Notes on a minibinder against a Bacteroidales cytidyltransferase-like protein

The target is a cytidyltransferase-like domain-containing protein from Bacteroidales.

Target sequence: MLCFMDKKDILSKKILGGVAYDRMVAFWNFKSRSVVALYGTFDVFHPSVFEFISFAAEMGQELVVGVKPDADVKREKGEEFPVYTQGQRAAMVSAHQLVSAVHICDEGIDEFLRRTKPSVAVCCAHTSDADKKALEVVKEWNGRVKIFTDSTAGNDDIITKYK

Starting binder sequence: SKKRKRVKRLFEIFIERLFEIGDEYGDNEKLWKKESEKAAEEVFEKSGYDVLADKLIKIFKKAKSYDEGMDKVFDNLEDLIELGIKNQ

Predicted structure:
């Protein structure tokens, strides 16, 4: 256990909040790097979630994944959710090699997007209507919203297979 | 400008190392100060930007925390770039 703390620390270093997050965004801007954002719960990590993150990563040079905090998930889905804590969900997302940073969005989706100002925000068919609408704020800085569909778009919805 | 592009590139290298120092040593005042000052010397002094290197070293010597040092760099970044340009 202790001999592997350095490797675990590498992944946790991607999970940024507060001023540390803002500095990373500022540095991306200083380097003129395009920023792509995701926002979601990321509770059950099905392979289609991995593909969704990979798709988003192709839309820009730096990918930040905004993770809904436990309190917001409980309010939206009920007390039996989330299955995994925000720390666990952030850690799972941070393990994706193409994720540049993970941010637990205690401030909510609107402020997350405004402090990040991504050029592209990506959603999927399962993104709630409320979140899809909130992502439109990126248009204020000429950003775009893109929609992920799986590799068999229109013919196969992997998530519905597990009902 | 050409001078600005060179100073900017050196700041990209320097800031990247500062993030690494914070990740590795952020809770160890002696080490983050030592490594941040060393980074200023290696990136800027060795590249001929002695005045800028001295300014950056002073920032981290005076900082009460790693976050304070980083705040000084980011909040004054344009002024620091201009200092490098003027004192090449």
């Amino acid at each position: 256990m202790l001999c592997f703390m350095d490797k675990k620390d590498i992944l946790s270093k991607k999970i940024l909040g507060g001023v540390a997050y803002d500095r990373m965004v500022a540095f991306w801007n200083f380097k003129s790097r395009s920023v792509v954002a995701l926002y979601g719960t990321f509770d059950v990590f099905h392979p289609s979630v991995f593909e969704f993150i990979s798709f988003a990563a192709e839309m820009g040079q730096e990918l930040v994944v905004g993770v809904k905090p436990d309190a917001d998930v409980k309010r939206e889905k009920g007390e039996e959710f989330p299955v995994y804590t925000q720390g666990q969900r952030a850690a799972m997302v941070s393990a994706h090699q193409l994720v540049s940073a993970v941010h637990i969005c205690d401030e909510g989706i609107d402020e997350f997007l405004r402090r990040t100002k991504p050029s592209v925000a990506v959603c999927c068919a399962h993104t709630s209507d409320a979140d899809k609408k909130a992502l439109e704020v990126v248009k204020e800085w000429n950003g775009r919203v893109k929609i992920f569909t799986d590799s068999t778009a229109g013919n196969d919805d992997i998530i519905t297979k597990y009902k | 400008s050409k001078k600005r592009k060179r100073v900017k590139r050196l700041f990209e290298i320097f800031i990247e190392r500062l993030f690494e120092i914070g990740d590795e040593y952020g809770d160890n005042e002696k080490l983050w100060k030592k490594e941040s000052e060393k980074a200023a010397e290696e990136v800027f002094e060795k590249s001929g930007y002695d005045v800028l290197a001295d300014k950056l070293i002073k920032i981290f010597k005076k900082a009460k925390s790693y976050d304070e040092g980083m705040d000084k760099v980011f909040d004054n970044l344009e002024d620091l770039i201009e200092l490098g340009i003027k004192n090449q």

Every structure and effect reported here comes from computational prediction rather than measurement.

It is through K8R/D23F/E24D/L31K that the binder is first modified, and its predicted affinity rises. On helix 1, D23 lay against target K13, and the larger F23 reaches target D9 as well, which may explain the gain. R8 keeps the lysine's packing and hydrogen bond to the backbone of target F30, while positions 24 and 31 make no lasting target contact. Although binder E16 loses its hold on target F27 and K31, this mutant becomes the incumbent, the design that further changes build on.

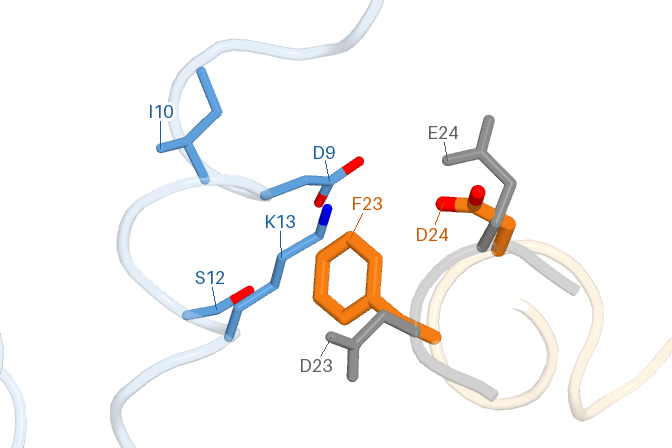
D23F and E24D near target D9, S12 and K13, with old side chains gray, new ones orange and target residues blue. Only one of the repeated predictions is pictured each time, with dashes for its possible hydrogen bonds; the text counts only contacts that most of the models share.

Once R8I/I15R/F23W/L77M is applied, the binder is predicted to bind far more loosely. The mutant cannot be placed reliably, so only the old contacts offer clues. I15R puts a charge where a hydrophobic side chain met target F27, a plausible cost, but the changes facing target F30, D9 and K13 could also contribute. The incumbent stays.

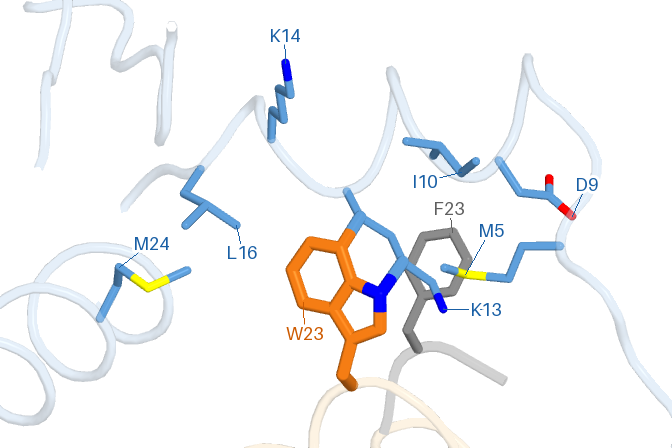
F23W among target residues including D9, I10, K13 and M24.

The computed effect of R8E/F11H/F19H/D71S on binding is strongly negative. No trustworthy pose emerges. In the incumbent, R8 and F11 rest on target F30, F19 spans target R23, M24 and F27, and D71 pairs with target R23. Making both rings smaller and more polar while removing a salt bridge probably undermines the center of the interface. None of these changes is kept.

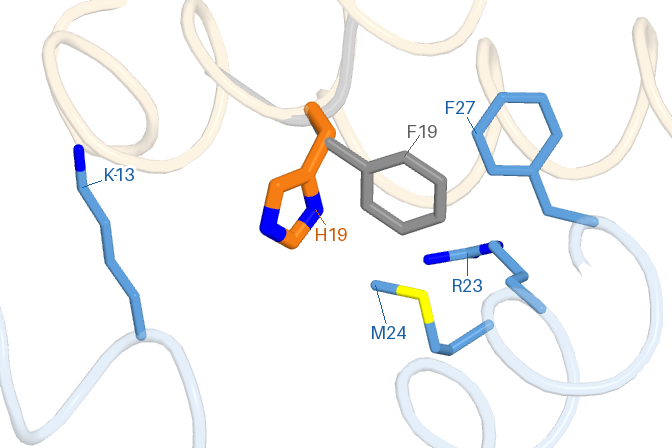
F19H, laid onto the earlier design's pose, with target K13, R23, M24 and F27.

The R8V/E12R/I15L mutant is expected to bind much less tightly than the incumbent. Its placement is uncertain. All three changes fall on the stretch of helix 1 that covers target F27, F30 and K31. Valine has no side-chain hydrogen bond donor, and R12 might repel target K31, though neither effect is isolated. The mutant is set aside.

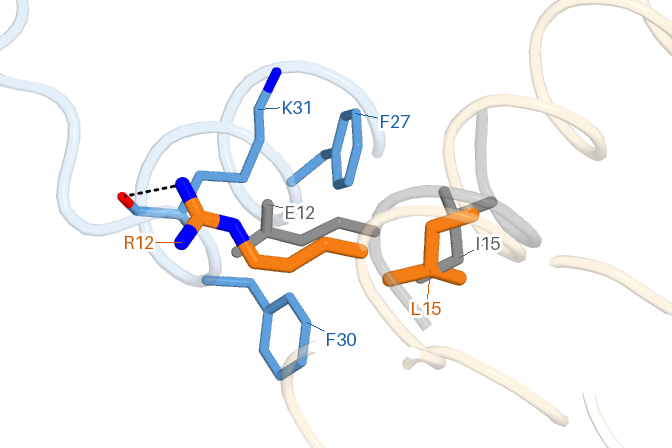
E12R and I15L with target F27, F30 and K31.

If we introduce A39V/I81V, we see tighter predicted binding. On helix 4, V81 leans on target F30 as the isoleucine did, and position 39 on helix 2 stays out of the interface. Binder E16 regains its packing against target F27. A subtle settling of the helices could be responsible, but the contacts do not show which change matters. This mutant is the new incumbent.

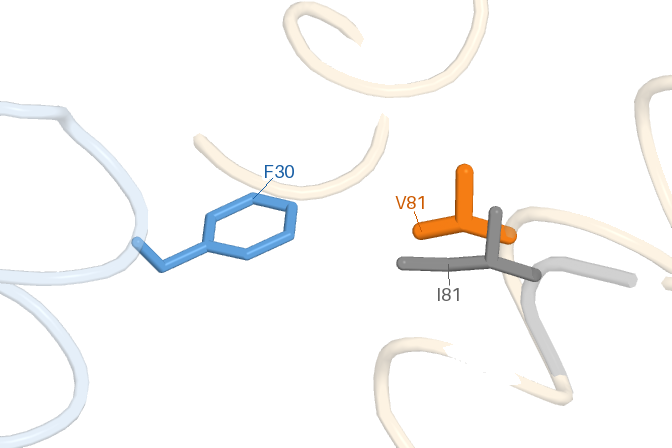
I81V beside target F30.

Modelling estimates that L77M/V81Y greatly diminishes binding. Both helix 4 positions touch target F30 before and after, so the contacts leave the loss unexplained. Tyrosine may be too bulky for a place that accepts valine or isoleucine, or flexible methionine may support the target ring less well than leucine. L77 and V81 remain.

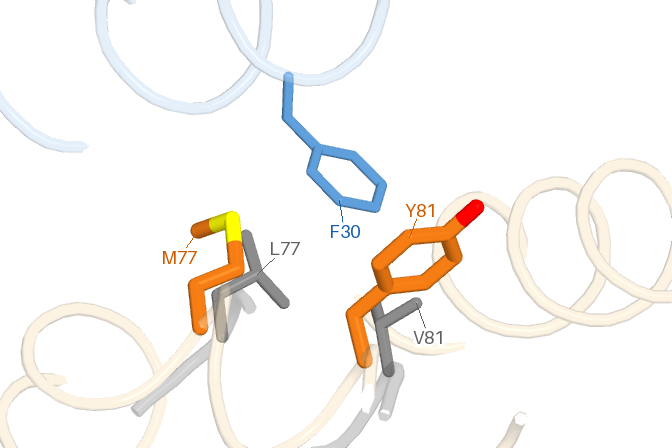
L77M and V81Y beside target F30.

With R4M/E20D/W32F, the binder's predicted affinity for the target rises. On helix 1, E20 only grazed target K13, whereas D20 forms a salt bridge with it. The shorter acid seems to position the same charge better. Positions 4 and 32 have no persistent target contact in either form, so the bridge is the likeliest cause, though indirect effects are possible. All three changes enter the incumbent.

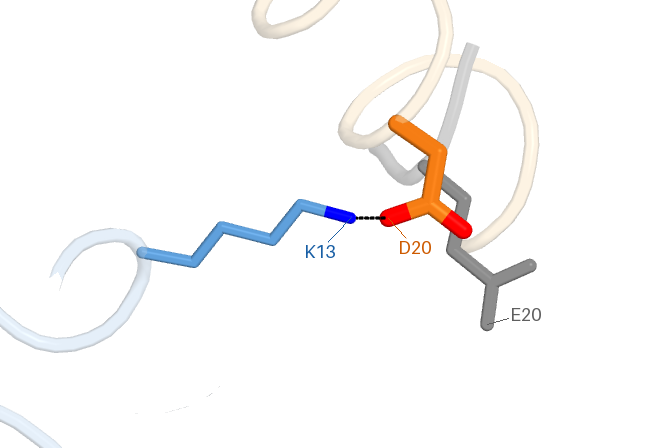
E20D beside target K13.

Once E16K/L77F is in place, the modelled binder holds the target far more loosely. In the current incumbent, E16 lies against target F27 and again forms a salt bridge with target K31. K16 loses that bridge and only skims the ring, as might follow from bringing like charges together. F77 still meets target F30, and its share of the loss is unknown. Both changes are dropped.

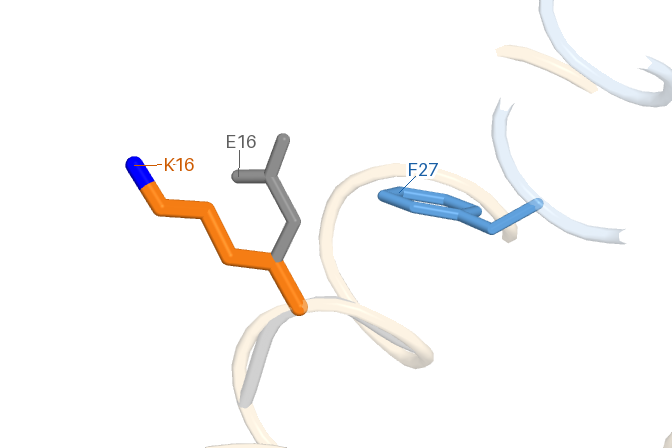
E16K with target F27, the old binder laid onto the new pose.

The predicted effect of R8G/F23L/D67E is strongly negative. There is no dependable pose to inspect. Glycine removes the side chain that engaged target F30 and may loosen helix 1. Leucine offers less surface than F23, which now covers target D9, S12 and K13, and lengthening D67 may upset its hydrogen bond and salt bridge to target R23. The incumbent is unchanged.

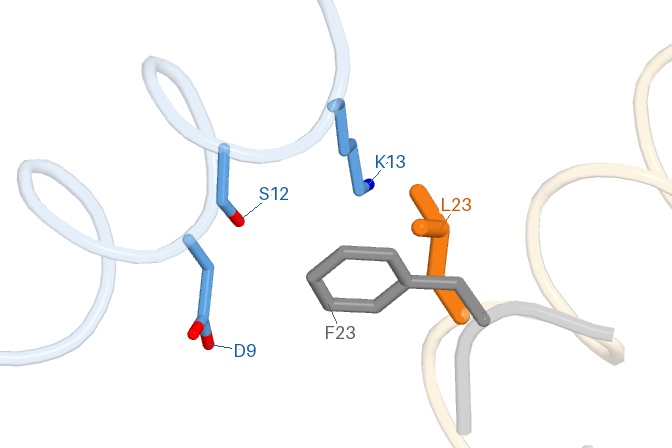
F23L with target D9, S12 and K13.

The E12F/F74W mutant is computed to bind less tightly than the incumbent. F12 keeps the contacts with target F27, F30 and K31, and W74 on helix 4 keeps those with target R23, A26 and F27. Binder I15 even gains target F30. These contacts do not account for the decline, though the larger side chains may fit less comfortably. Neither change carries forward.

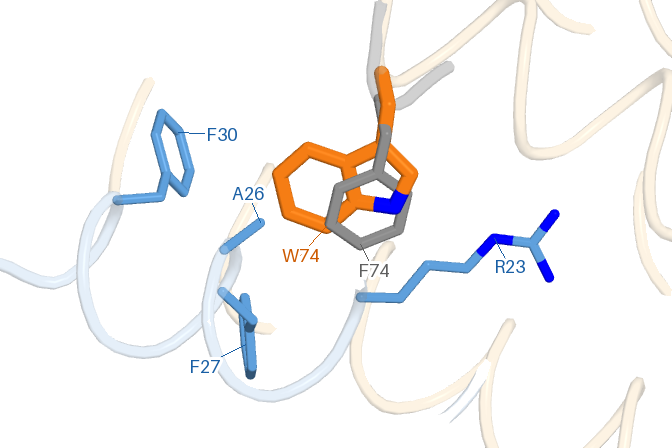
F74W with target R23, A26, F27 and F30.

If we introduce E12D/I15V/E16S/D71H, the prediction is much looser binding. The mutant finds no convincing position on the target. Three helix 1 side chains that reached target F27 are shortened together, and the acids that paired with target K31 and R23 disappear. Packing and charge pairing probably both suffer, and the incumbent stands.

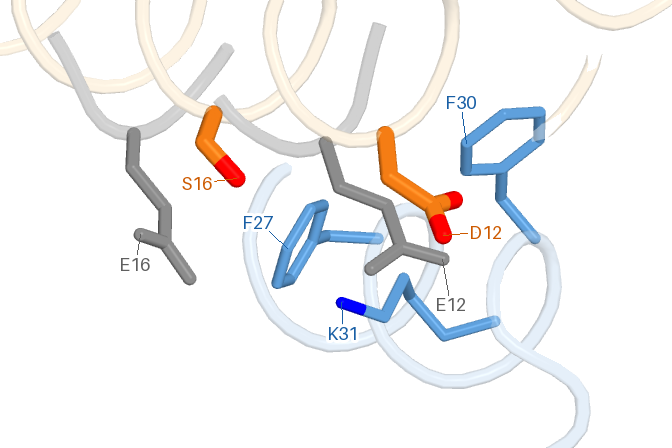
E12D and E16S with target F27, F30 and K31.

Modelling estimates that E16S/F74E/L77M/E78D sharply diminishes binding. E74 gains a salt bridge to target R23 but gives up the phenylalanine's packing on target A26 and F27. S16 still touches target F27 but cannot pair with K31. M77 stays against target F30, while D78 loses the glutamate's faint contact there. The new bridge apparently cannot repay these losses, and the mutant is discarded.

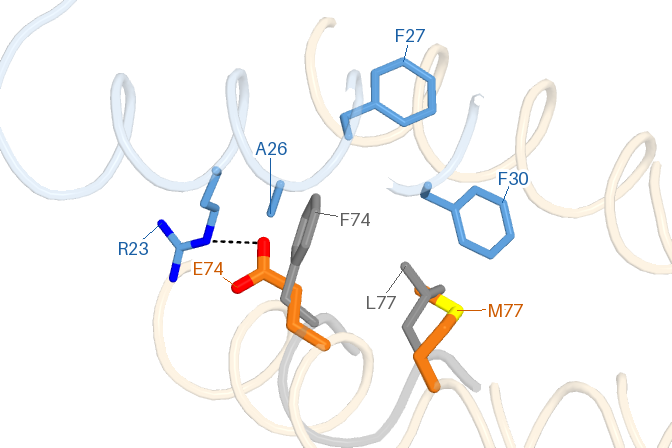
F74E and L77M with target R23, A26, F27 and F30.

It is through E12K/F23L that the binder is next modified, and its predicted affinity falls steeply. K12 keeps target F30 and K31 but loses F27, and it brings a positive charge next to the target lysine. L23 retains target K13 while letting go of D9 and S12. Thinner coverage at both sites on helix 1 plausibly explains the drop. E12 and F23 stay.

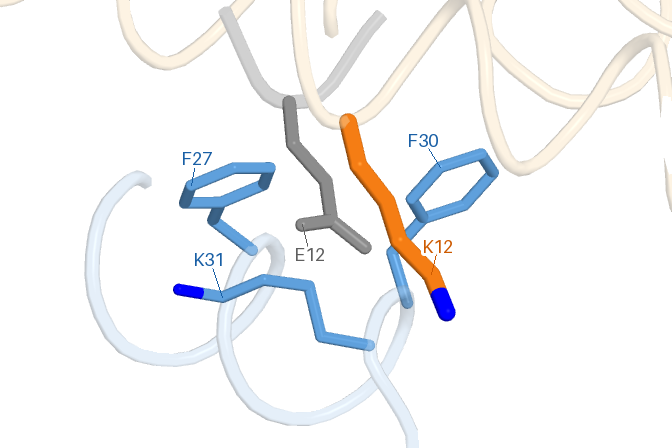
E12K with target F27, F30 and K31.

Once D20K/F74I/E78M is applied, the binder is expected to bind far more loosely. Reversing the charge at position 20 ends the salt bridge with target K13. I74 reaches target R23 but no longer A26 or F27, and binder E12 also loses F27. New packing of M78 on target F30 and of D67 on target R23 does not appear to compensate. The incumbent is retained.

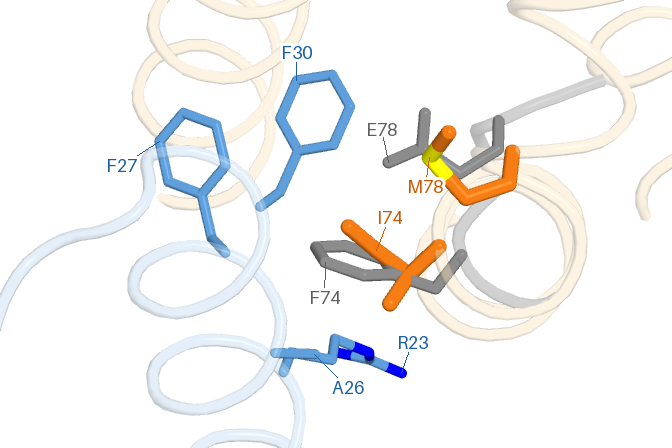
F74I and E78M with target R23, A26, F27 and F30.

The computed effect of F11Y/Y66F on binding is negative. Y11 sits against target F30 as F11 did, while F66 on helix 4 loses the tyrosine's glancing contact with target R23. The added hydroxyl may be unwelcome in a nonpolar spot, or the removed one may have been useful, and the contacts cannot settle which. The mutant is not kept.

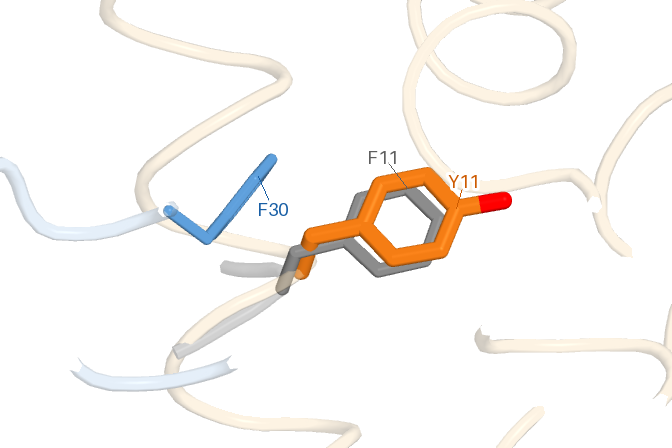
F11Y beside target F30.

The best design overall combines R4M/K8R/E20D/D23F/E24D/L31K/W32F/A39V/I81V. It is predicted to bind far better than the starting binder, and its interface is modelled with confidence.

Final binder sequence: SKKMKRVRRLFEIFIERLFDIGFDYGDNEKKFKKESEKVAEEVFEKSGYDVLADKLIKIFKKAKSYDEGMDKVFDNLEDLVELGIKNQ

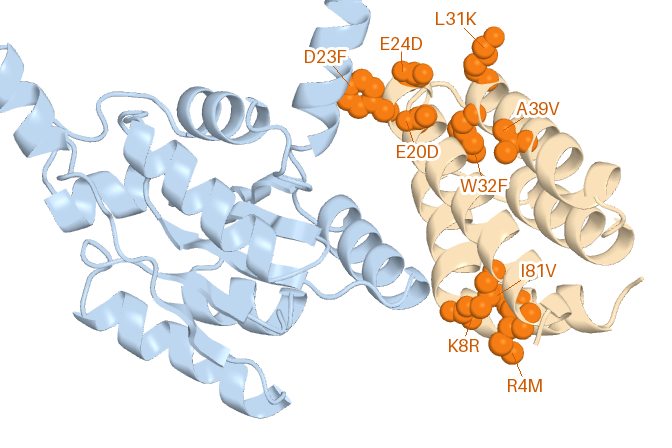
The whole final complex, with the target pale blue, the binder pale orange and side chains that differ from the start as orange spheres.

The predictions favor a binder whose helices 1 and 4 surround target F27 and F30 with closely fitted hydrophobic side chains. Binder F11, L77 and V81 gather around target F30, with R8 adding a hydrogen bond to its backbone. Binder I15, F19 and F74 cover target F27, the two rings joining M70 against target R23, and binder F23 extends the interface over target D9, S12 and K13. Around this core, the predictions favor acids facing the target's basic residues: D20 for K13, E12 and E16 for K31, and D67 and D71 for R23.

They disfavor mutants that put positive charge at binder positions 12, 15, 16 or 20, make the core rings polar, shrink F23 or F74, or add bulk at 74, 77 or 81. Every mutant carries several changes, so these preferences are inferred from combinations, and none is established for a single residue.